# A nanobody on the strands and helix of a PKD domain-containing protein

The surface covered by this nanobody was a group of β-strands and an adjoining short helix on a PKD domain-containing protein from unclassified Bacteroidota. It offered hydrophobic side chains, exposed backbone and several acidic residues. Everything said here about structure and binding came from computational prediction, not measurement.

Target sequence: MHVTLNSLKMKKFIPVILIVSFLFVESGCKKAIDDALDCSLESILLSVDAQIDSTNQKLVHFEFINNDTEGKFTLDSEIKWDFGDGKTETSTNHKIDHTYAGPGDYDVKATYTLRKGKDSCTGPKEIPVSIH

Starting nanobody sequence: QVQLVESGGGLVQAGGSLRLSCAASESFSRIEAVGWFRQAPGPEREFVATISLISGSTYYRNSVKGRFTISRDNAKNTVYLQMNNMKPEDTAVYYCAAQRRPTRESPSNRIYWGQGTQVTVSS

Backbone model:
């Protein structure tokens, strides 16, 4: 019977993404495994841009960019930024400005969350920044 | 700016093989990862395969595992997608995408897209 294809069309290219269907996943959980969110597969669709301000060379404009054209997952509006200088801040629209106190090499980490239904995953994107 | 040029698309019969190439304008030492995506008429663009140019790890959409292989040639700055045992549902425009490595001088890991190459699998 081909009727089951309608519910699988939203997953469209993955009849069983999952290879790891375990017994402790009850038989009623097969659908959740098919919809599983995998940050390791989706991370190439996520990027960070860091642009040093043209007039204030200690000011950096950060943007977290979601290039997911399928719209299968949502990127949380909050991104947790660790600027590598001991300061952290959470953005609410994927953009944030940070002014460093002085010259140095800083390792910036942006922690993102992707969601699909009840599933979520988090991961970092790391960007090195040099302030002169 | 990373510029990407896909080639190797075309018409193939079901069960046949095709090899796509994605040539990058920058050395792979400046690229973090390359992926192949495809877009069939109607549906959105979907993930096919990815290779990390840092670790060499590969990742595949389940429906292509065992049939498709992603690989690289660093000397030619080119990533390949070998597509074997092709099926009509593999018909799509195939795009490569590259994520540039961020450096302290250029702190962006933006993704860049090629223009796409058509692959058609006839019954």
């Amino acid at each position: 019977m081909h009727v089951t294809l309608n519910s699988l069309k939203m997953k469209k290219f993955i009849p069983v993404i999952l290879i790891v269907s375990f017994l402790f996943v009850e038989s009623g959980c097969k659908k959740a495994i098919d919809d599983a969110l995998d940050c390791s597969l989706e991370s190439i669709l996520l990027s960070v841009d860091a642009q040093i301000d043209s007039t204030n060379q200690k000011l950096v404009h950060f943007e977290f960019i979601n290039n997911d054209t399928e719209g299968k997952f949502t990127l949380d509006s909050e991104i947790k930024w660790d600027f590598g200088d001991g300061k952290t801040e959470t953005s609410t629209n994927h953009k944030i400005d940070h002014t460093y106190a002085g010259p140095g090499d800083y390792d910036v980490k942006a922690t993102y969350t992707l969601r699909k239904g009840k599933d979520s995953c988090t991961g970092p994107k790391e960007i090195p920044v040099s302030i002169h | 700016q990373v510029q990407l040029v896909e080639s190797g698309g075309g018409l193939v019969q079901a069960g046949g093989s095709l090899r796509l190439s994605c040539a990058a304008s920058e050395s792979f030492s400046r690229i973090e990862a390359v992926g192949w995506f495809r877009q069939a008429p109607g549906p959105e663009r979907e993930f096919v395969a990815t290779i990390s140019l840092i670790s060499g790890s590969t990742y595949y959409r389940n429906s292509v595992k065992g049939r498709f292989t992603i690989s690289r040639d660093n000397a030619k700055n080119t990533v390949y997608l070998q597509m074997n045992n092709m099926k009509p549902e593999d018909t799509a425009v195939y795009y490569c995408a590259a994520q540039r490595r961020p450096t302290r001088e250029s702190p962006s890991n933006r993704i860049y897209w090629g223009q796409g190459t058509q692959v058609t699998v006839s019954s």

Residues are numbered sequentially along each chain, without an antibody numbering scheme. The binder's CDR3 initially lay along the target's strands, while residues from CDR1, CDR2 and the framework met the helix. Each candidate was made from, and compared with, the best design so far, called the reference.

## CDR3 and the neighbouring loops

The predicted outcome of Q99M with S108K was a large loss of binding. In CDR3, Q99 had rested on target I44 and hydrogen-bonded to target K125 and the L46 backbone, while S108 had hydrogen-bonded to target D49. Methionine cannot reproduce glutamine's bonds, and lysine, although opposite in charge to aspartate, is much longer than serine. The candidate had no reliable modelled pose, so either replacement could have been responsible.

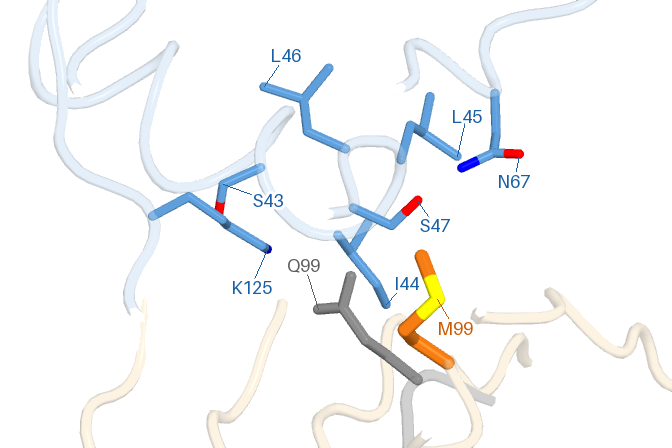
Q99M near target I44, L46 and K125, with the old side chain gray, the new one orange and target residues blue. The close-ups each come from a single predicted structure, whose polar contacts are dashed; the text goes by what most predictions agree on, which may be fewer bonds.

Once Y59H and P102D were introduced, the binder was predicted to hold the target far more loosely. Y59 in CDR2 had lain against target S40 and L41, and P102 in CDR3 against target I127 and P128. No convincing placement emerged. A smaller ring at 59 and a charge beside hydrophobic residues at 102 were both plausible liabilities.

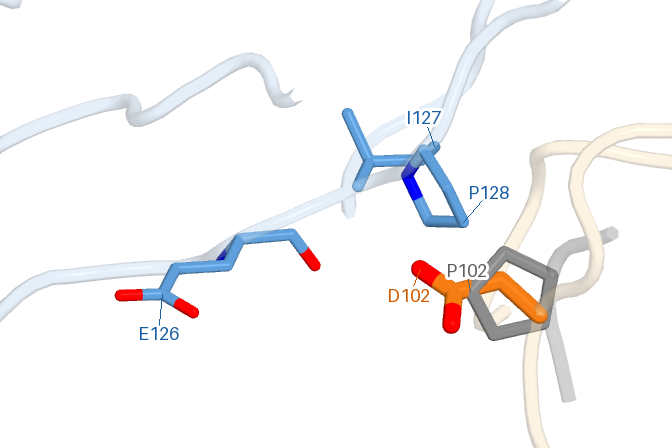
P102D beside target E126, I127 and P128.

Following V34Y and R104L, predicted binding was greatly reduced. V34 in CDR1 had only grazed target I44. R104 in CDR3 had formed a salt bridge with target D107, hydrogen-bonded to the target backbone at Y106 and V129, and packed against target D105, P128 and S130. Leucine lacks the guanidinium group for that polar network, but with the pose uncertain, the bulky tyrosine could not be excluded as a cause.

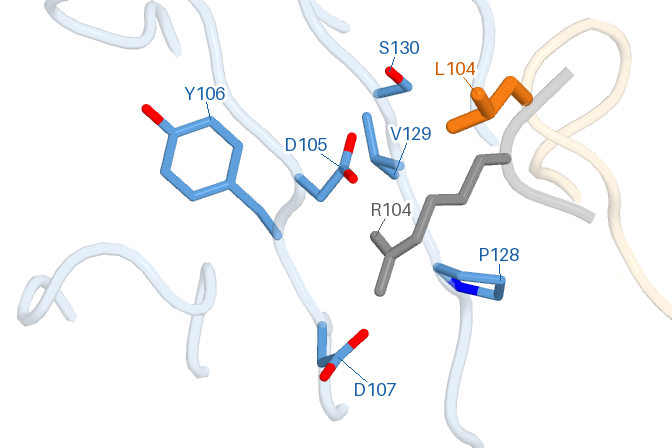
R104L laid onto the reference pose, near target D105, D107 and V129.

The computed change in binding for Q99E with R104A was a steep decrease. Glutamate kept the shape of binder Q99 but could no longer donate a hydrogen bond to the target backbone, and alanine removed the arginine's reach and charge. Both shifted the binder toward negative charge against an acidic surface, which may be why no dependable complex was found.

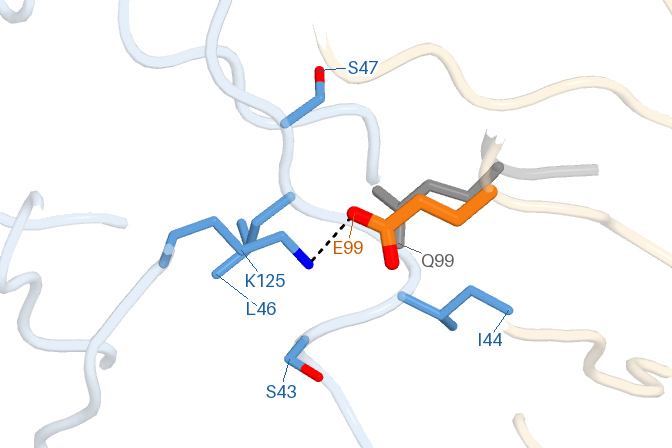
Q99E near target I44, L46 and K125.

## Along the target's strands

With I111Y, the binder likely ranked alongside the reference. I111 in CDR3 had contacted target I44 and N67. Tyrosine kept the N67 contact and hydrogen-bonded to the I44 backbone. The pose shifted: binder R110 gained a salt bridge with target D49, and the hydrogen bond to the target A50 backbone passed from binder P107 to S108. These changes apparently balanced out, and the replacement was not kept.

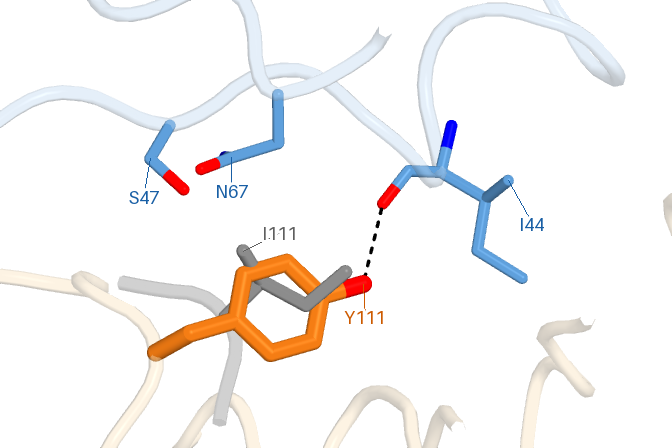
I111Y among target I44, S47 and N67.

For R104L with P107L, the predicted outcome was a severe loss. P107 in CDR3 had touched target A50 and formed a backbone hydrogen bond with it. Leucine could in principle keep that bond, though it would relax proline's constraint on the loop. The arginine's polar bonds were also forfeited, and without a trustworthy pose the effects could not be separated.

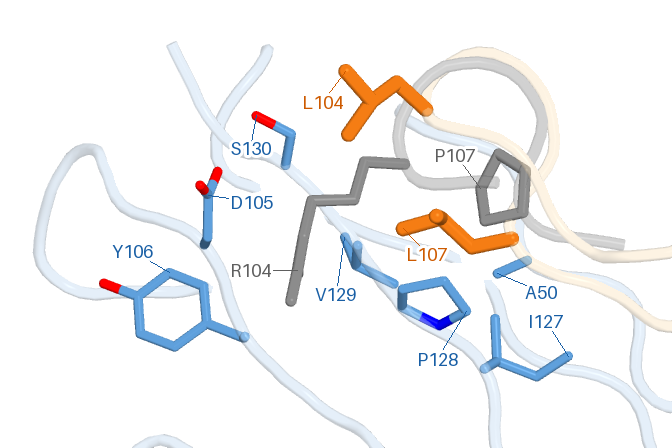
P107L and R104L laid onto the reference pose, near target A50, D105 and V129.

Once A33I and R104N were in place, the binder was expected to bind more loosely. A33 in CDR1 had sat against target I44, where a larger, branched residue might crowd the contact. Asparagine can donate hydrogen bonds, but is neutral and probably too short to replace the arginine. These remained inferences, as the candidate could not be placed with confidence.

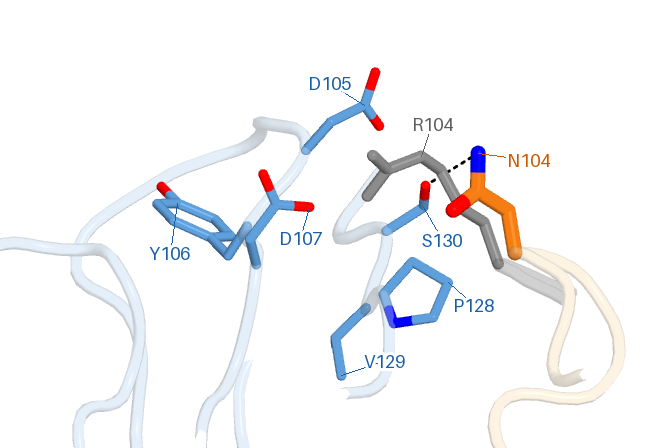
R104N near target D105, D107 and V129.

Following R104F and P107V, modelled binding fell sharply, and the pose was again unresolved. Phenylalanine offered bulk but no positive charge for target D107, while valine put a branched side chain where proline had met target A50. Every candidate lacking R104 had so far lost ground, though always with a second replacement. The starting design remained the reference.

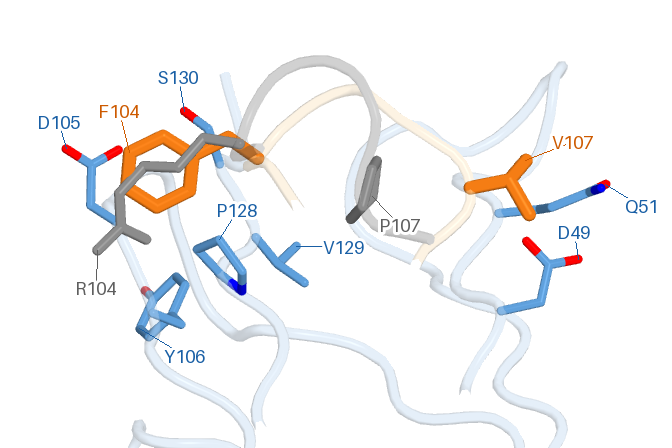
P107V and R104F laid onto the reference pose, near target D49, D105 and V129.

The predicted change in binding for S55T with P107M was an increase. Position 55 in CDR2 made no lasting target contact as either residue. Methionine preserved proline's contact and backbone bond with target A50 and also reached target I52, I127 and V129. A flexible, nonpolar chain settling onto this hydrophobic patch was the likelier explanation, although it was not tested alone. Both replacements entered the reference.

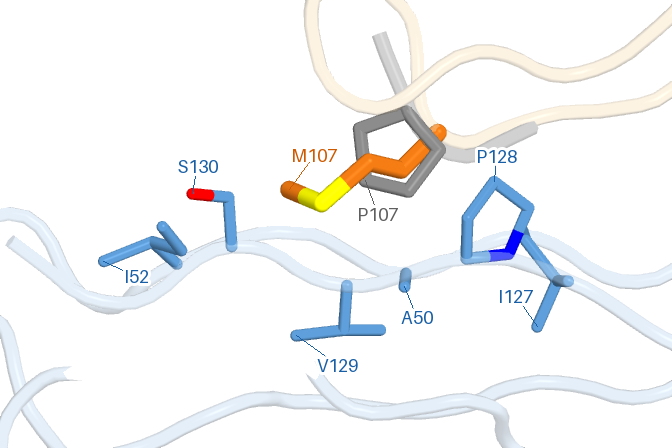
P107M among target A50, I52, I127 and V129.

With Q99A and R104W, the binder was predicted to rank far below this reference. Alanine gave up the glutamine's hydrogen bonds, and tryptophan could not supply the salt bridges that binder R104 now made with target D105 and D107. No credible pose was found, suggesting that the added methionine could not offset this double change.

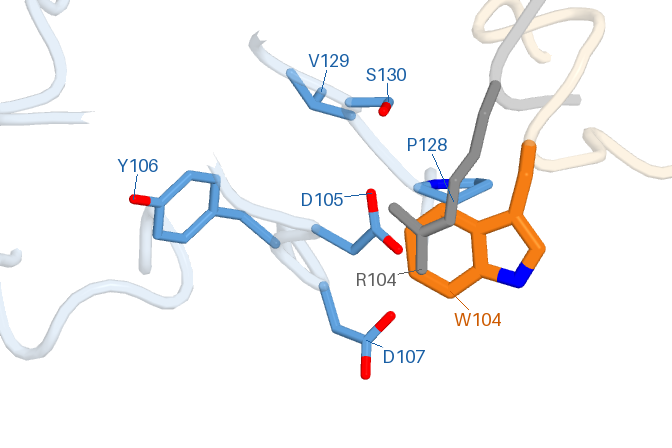
R104W near target D105, D107 and P128.

## The helix side of the interface

The outcome of I111Y, tried on the reference carrying T55 and M107, was a predicted improvement. Isoleucine had contacted target I44, L45 and N67, and tyrosine again bonded to the I44 backbone while resting on N67. As the pose shifted, binder Y59 gained packing and a hydrogen bond with target E42, while framework F37 and F47 gave up some helix contacts. The value of this replacement thus seemed to depend on its background. It was carried forward.

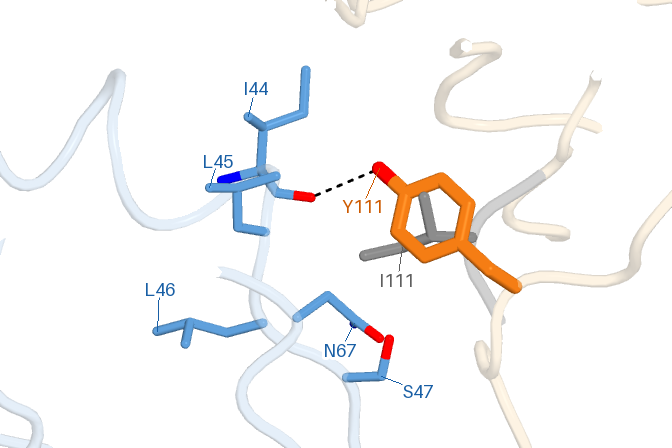
I111Y near target I44, L45 and N67.

Once T50L and N109G were added, predicted binding loosened. Position 50 in CDR2 touched target I44 as either residue. Glycine in CDR3 kept the backbone bonds to target S47 and V48, but lost asparagine's packing on S47 and its additional bond to V48. Binder Y59 also parted from target E42. Either a more flexible CDR3 or crowding at the helix could have contributed.

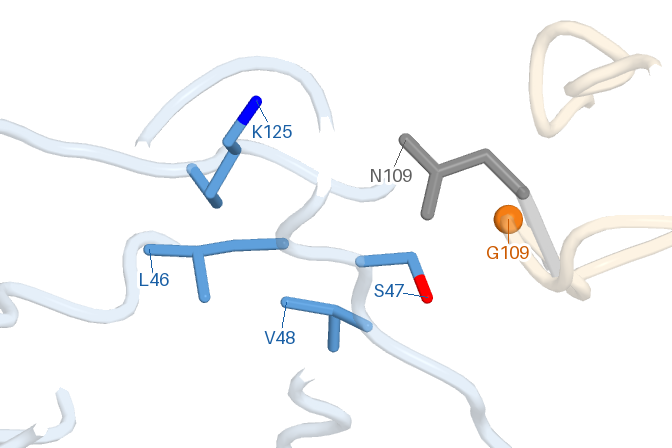
N109G beside target L46, S47 and V48.

Following Y59F and R110D, expected binding was much reduced. Binder Y59 had packed across the target helix and hydrogen-bonded to target E42 and K72, whereas phenylalanine, lacking the hydroxyl, touched only target S40 in a shifted pose. R110 in CDR3 had formed salt bridges with target D49 and E63, and aspartate made no stable contact. Charge repulsion and lost hydrogen bonds were both reasonable explanations.

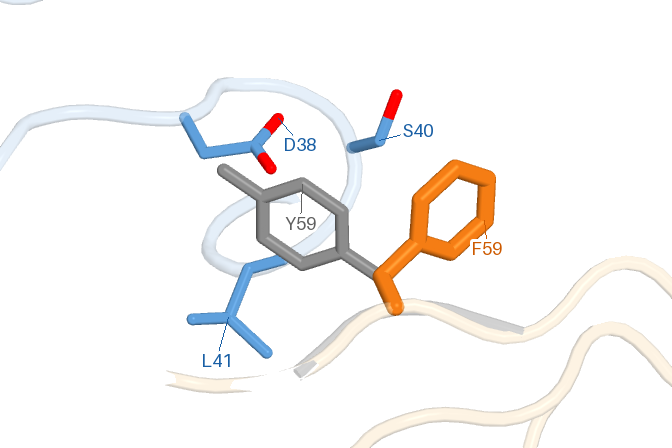
Y59F near target D38, S40 and L41, with the old binder laid onto the new pose.

## Side chains across the three CDRs

The computed change in binding for I31F with S106Y was an increase. Position 31 in CDR1 had no persistent target contact before or after, and position 106 in CDR3 lost its faint touch on target A50. Elsewhere, binder M107 regained contact with target I127, while binder R61 lost a salt bridge to target E70. The contacts did not clearly explain the gain. Both replacements joined the reference.

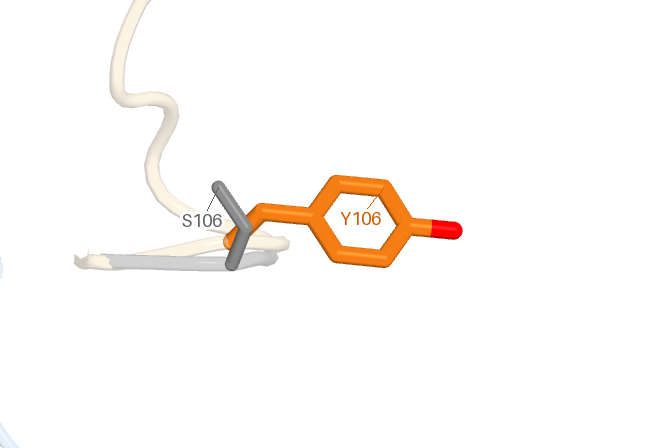
S106Y, with no target residue close enough to be drawn.

With R104L alone, the binder was expected to rank below the reference. Leucine still packed against target D105, P128 and S130, but the salt bridges and the hydrogen bonds to the target backbone vanished. This isolated the arginine's contribution and suggested that packing could not substitute for its polar bonds. The loss was milder than in the earlier pairs containing R104L, which had a different background.

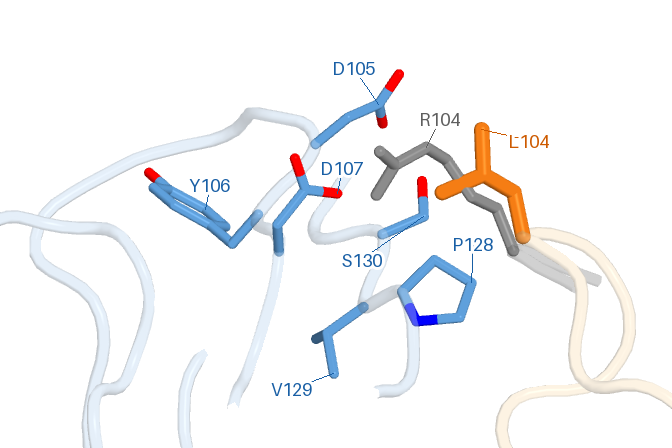
R104L near target D105, D107, P128 and S130.

The predicted outcome of T50E was a large loss. Glutamate still touched target I44, but binder Y59 lost its packing and hydrogen bond with target E42, as it had in the candidate containing T50L. A longer side chain here may have disturbed the fit against the helix, with a negative charge beside isoleucine adding a further cost.

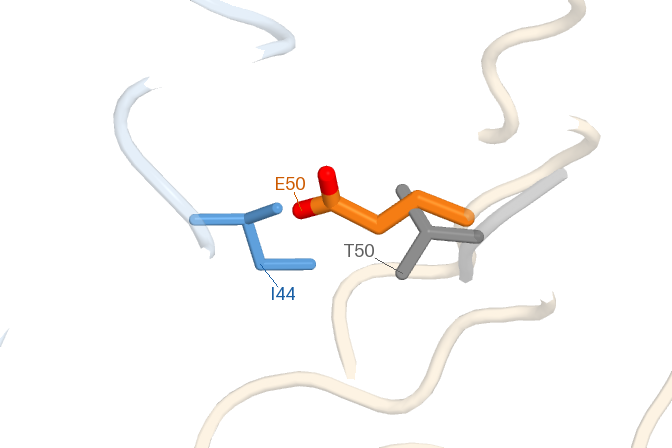
T50E beside target I44, with the old binder laid onto the new pose.

Once Y59W was introduced, the binder was predicted to bind about as before. Tryptophan kept the hydrogen bond to target E42 and the packing on target E42, L45 and K72, exchanging target L41 for I44. Its ring nitrogen can donate a hydrogen bond, as tyrosine's hydroxyl does, which probably made it an adequate substitute. The reference kept tyrosine.

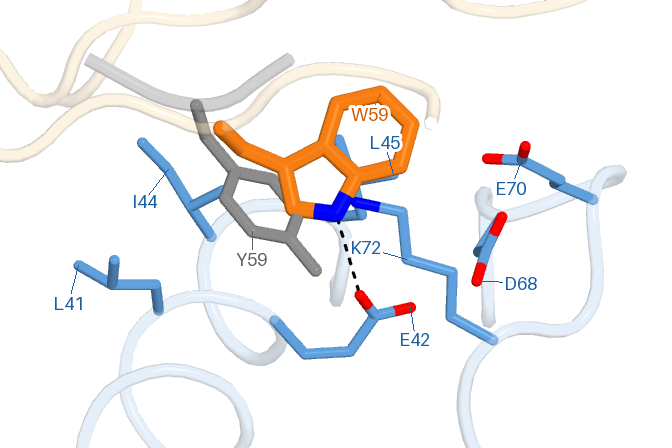
Y59W among target E42, I44, L45 and K72.

## The interface as a whole

The best design carried I31F, S55T, S106Y, P107M and I111Y. It had a confidently modelled interface and was predicted to bind far better than the starting nanobody.

Final sequence: QVQLVESGGGLVQAGGSLRLSCAASESFSRFEAVGWFRQAPGPEREFVATISLITGSTYYRNSVKGRFTISRDNAKNTVYLQMNNMKPEDTAVYYCAAQRRPTREYMSNRYYWGQGTQVTVSS

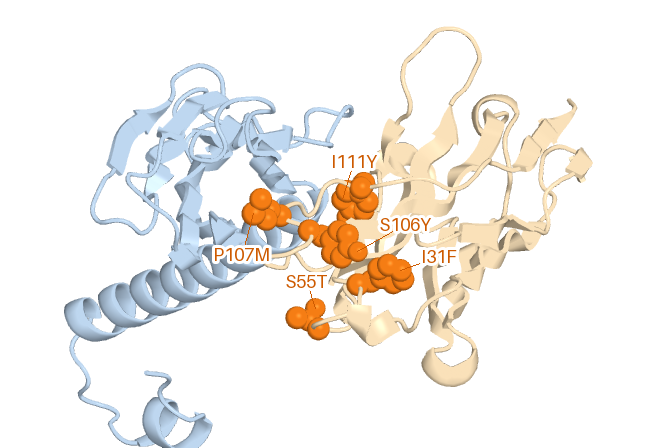
The final complex, with the target pale blue, the binder pale orange and side chains that differ from the start as orange spheres.

The predictions favored a CDR3 that paired with the target backbone at V48 and A50 and brought positive charge to the acidic residues. Arginine at binder 104, facing target D105 and D107, had direct support, while R110, facing target D49 and E63, was changed only in a pair. Methionine at 107 suited the patch of target I52, I127 and V129. Polar Q99, S108 and N109 and nonpolar P102 of the binder appeared worth keeping, though none was tested alone.

At the helix, the predictions favored tyrosine at binder 111 once T55 and M107 were present, a small residue such as threonine at 50, and a large aromatic hydrogen-bond donor, tyrosine or tryptophan, at 59. Binder F31 and Y106 helped as a pair for unclear reasons. The models argued against trading the binder's polar bonds for hydrophobic bulk, and against placing acidic side chains beside the target's hydrophobic residues or its own carboxylates.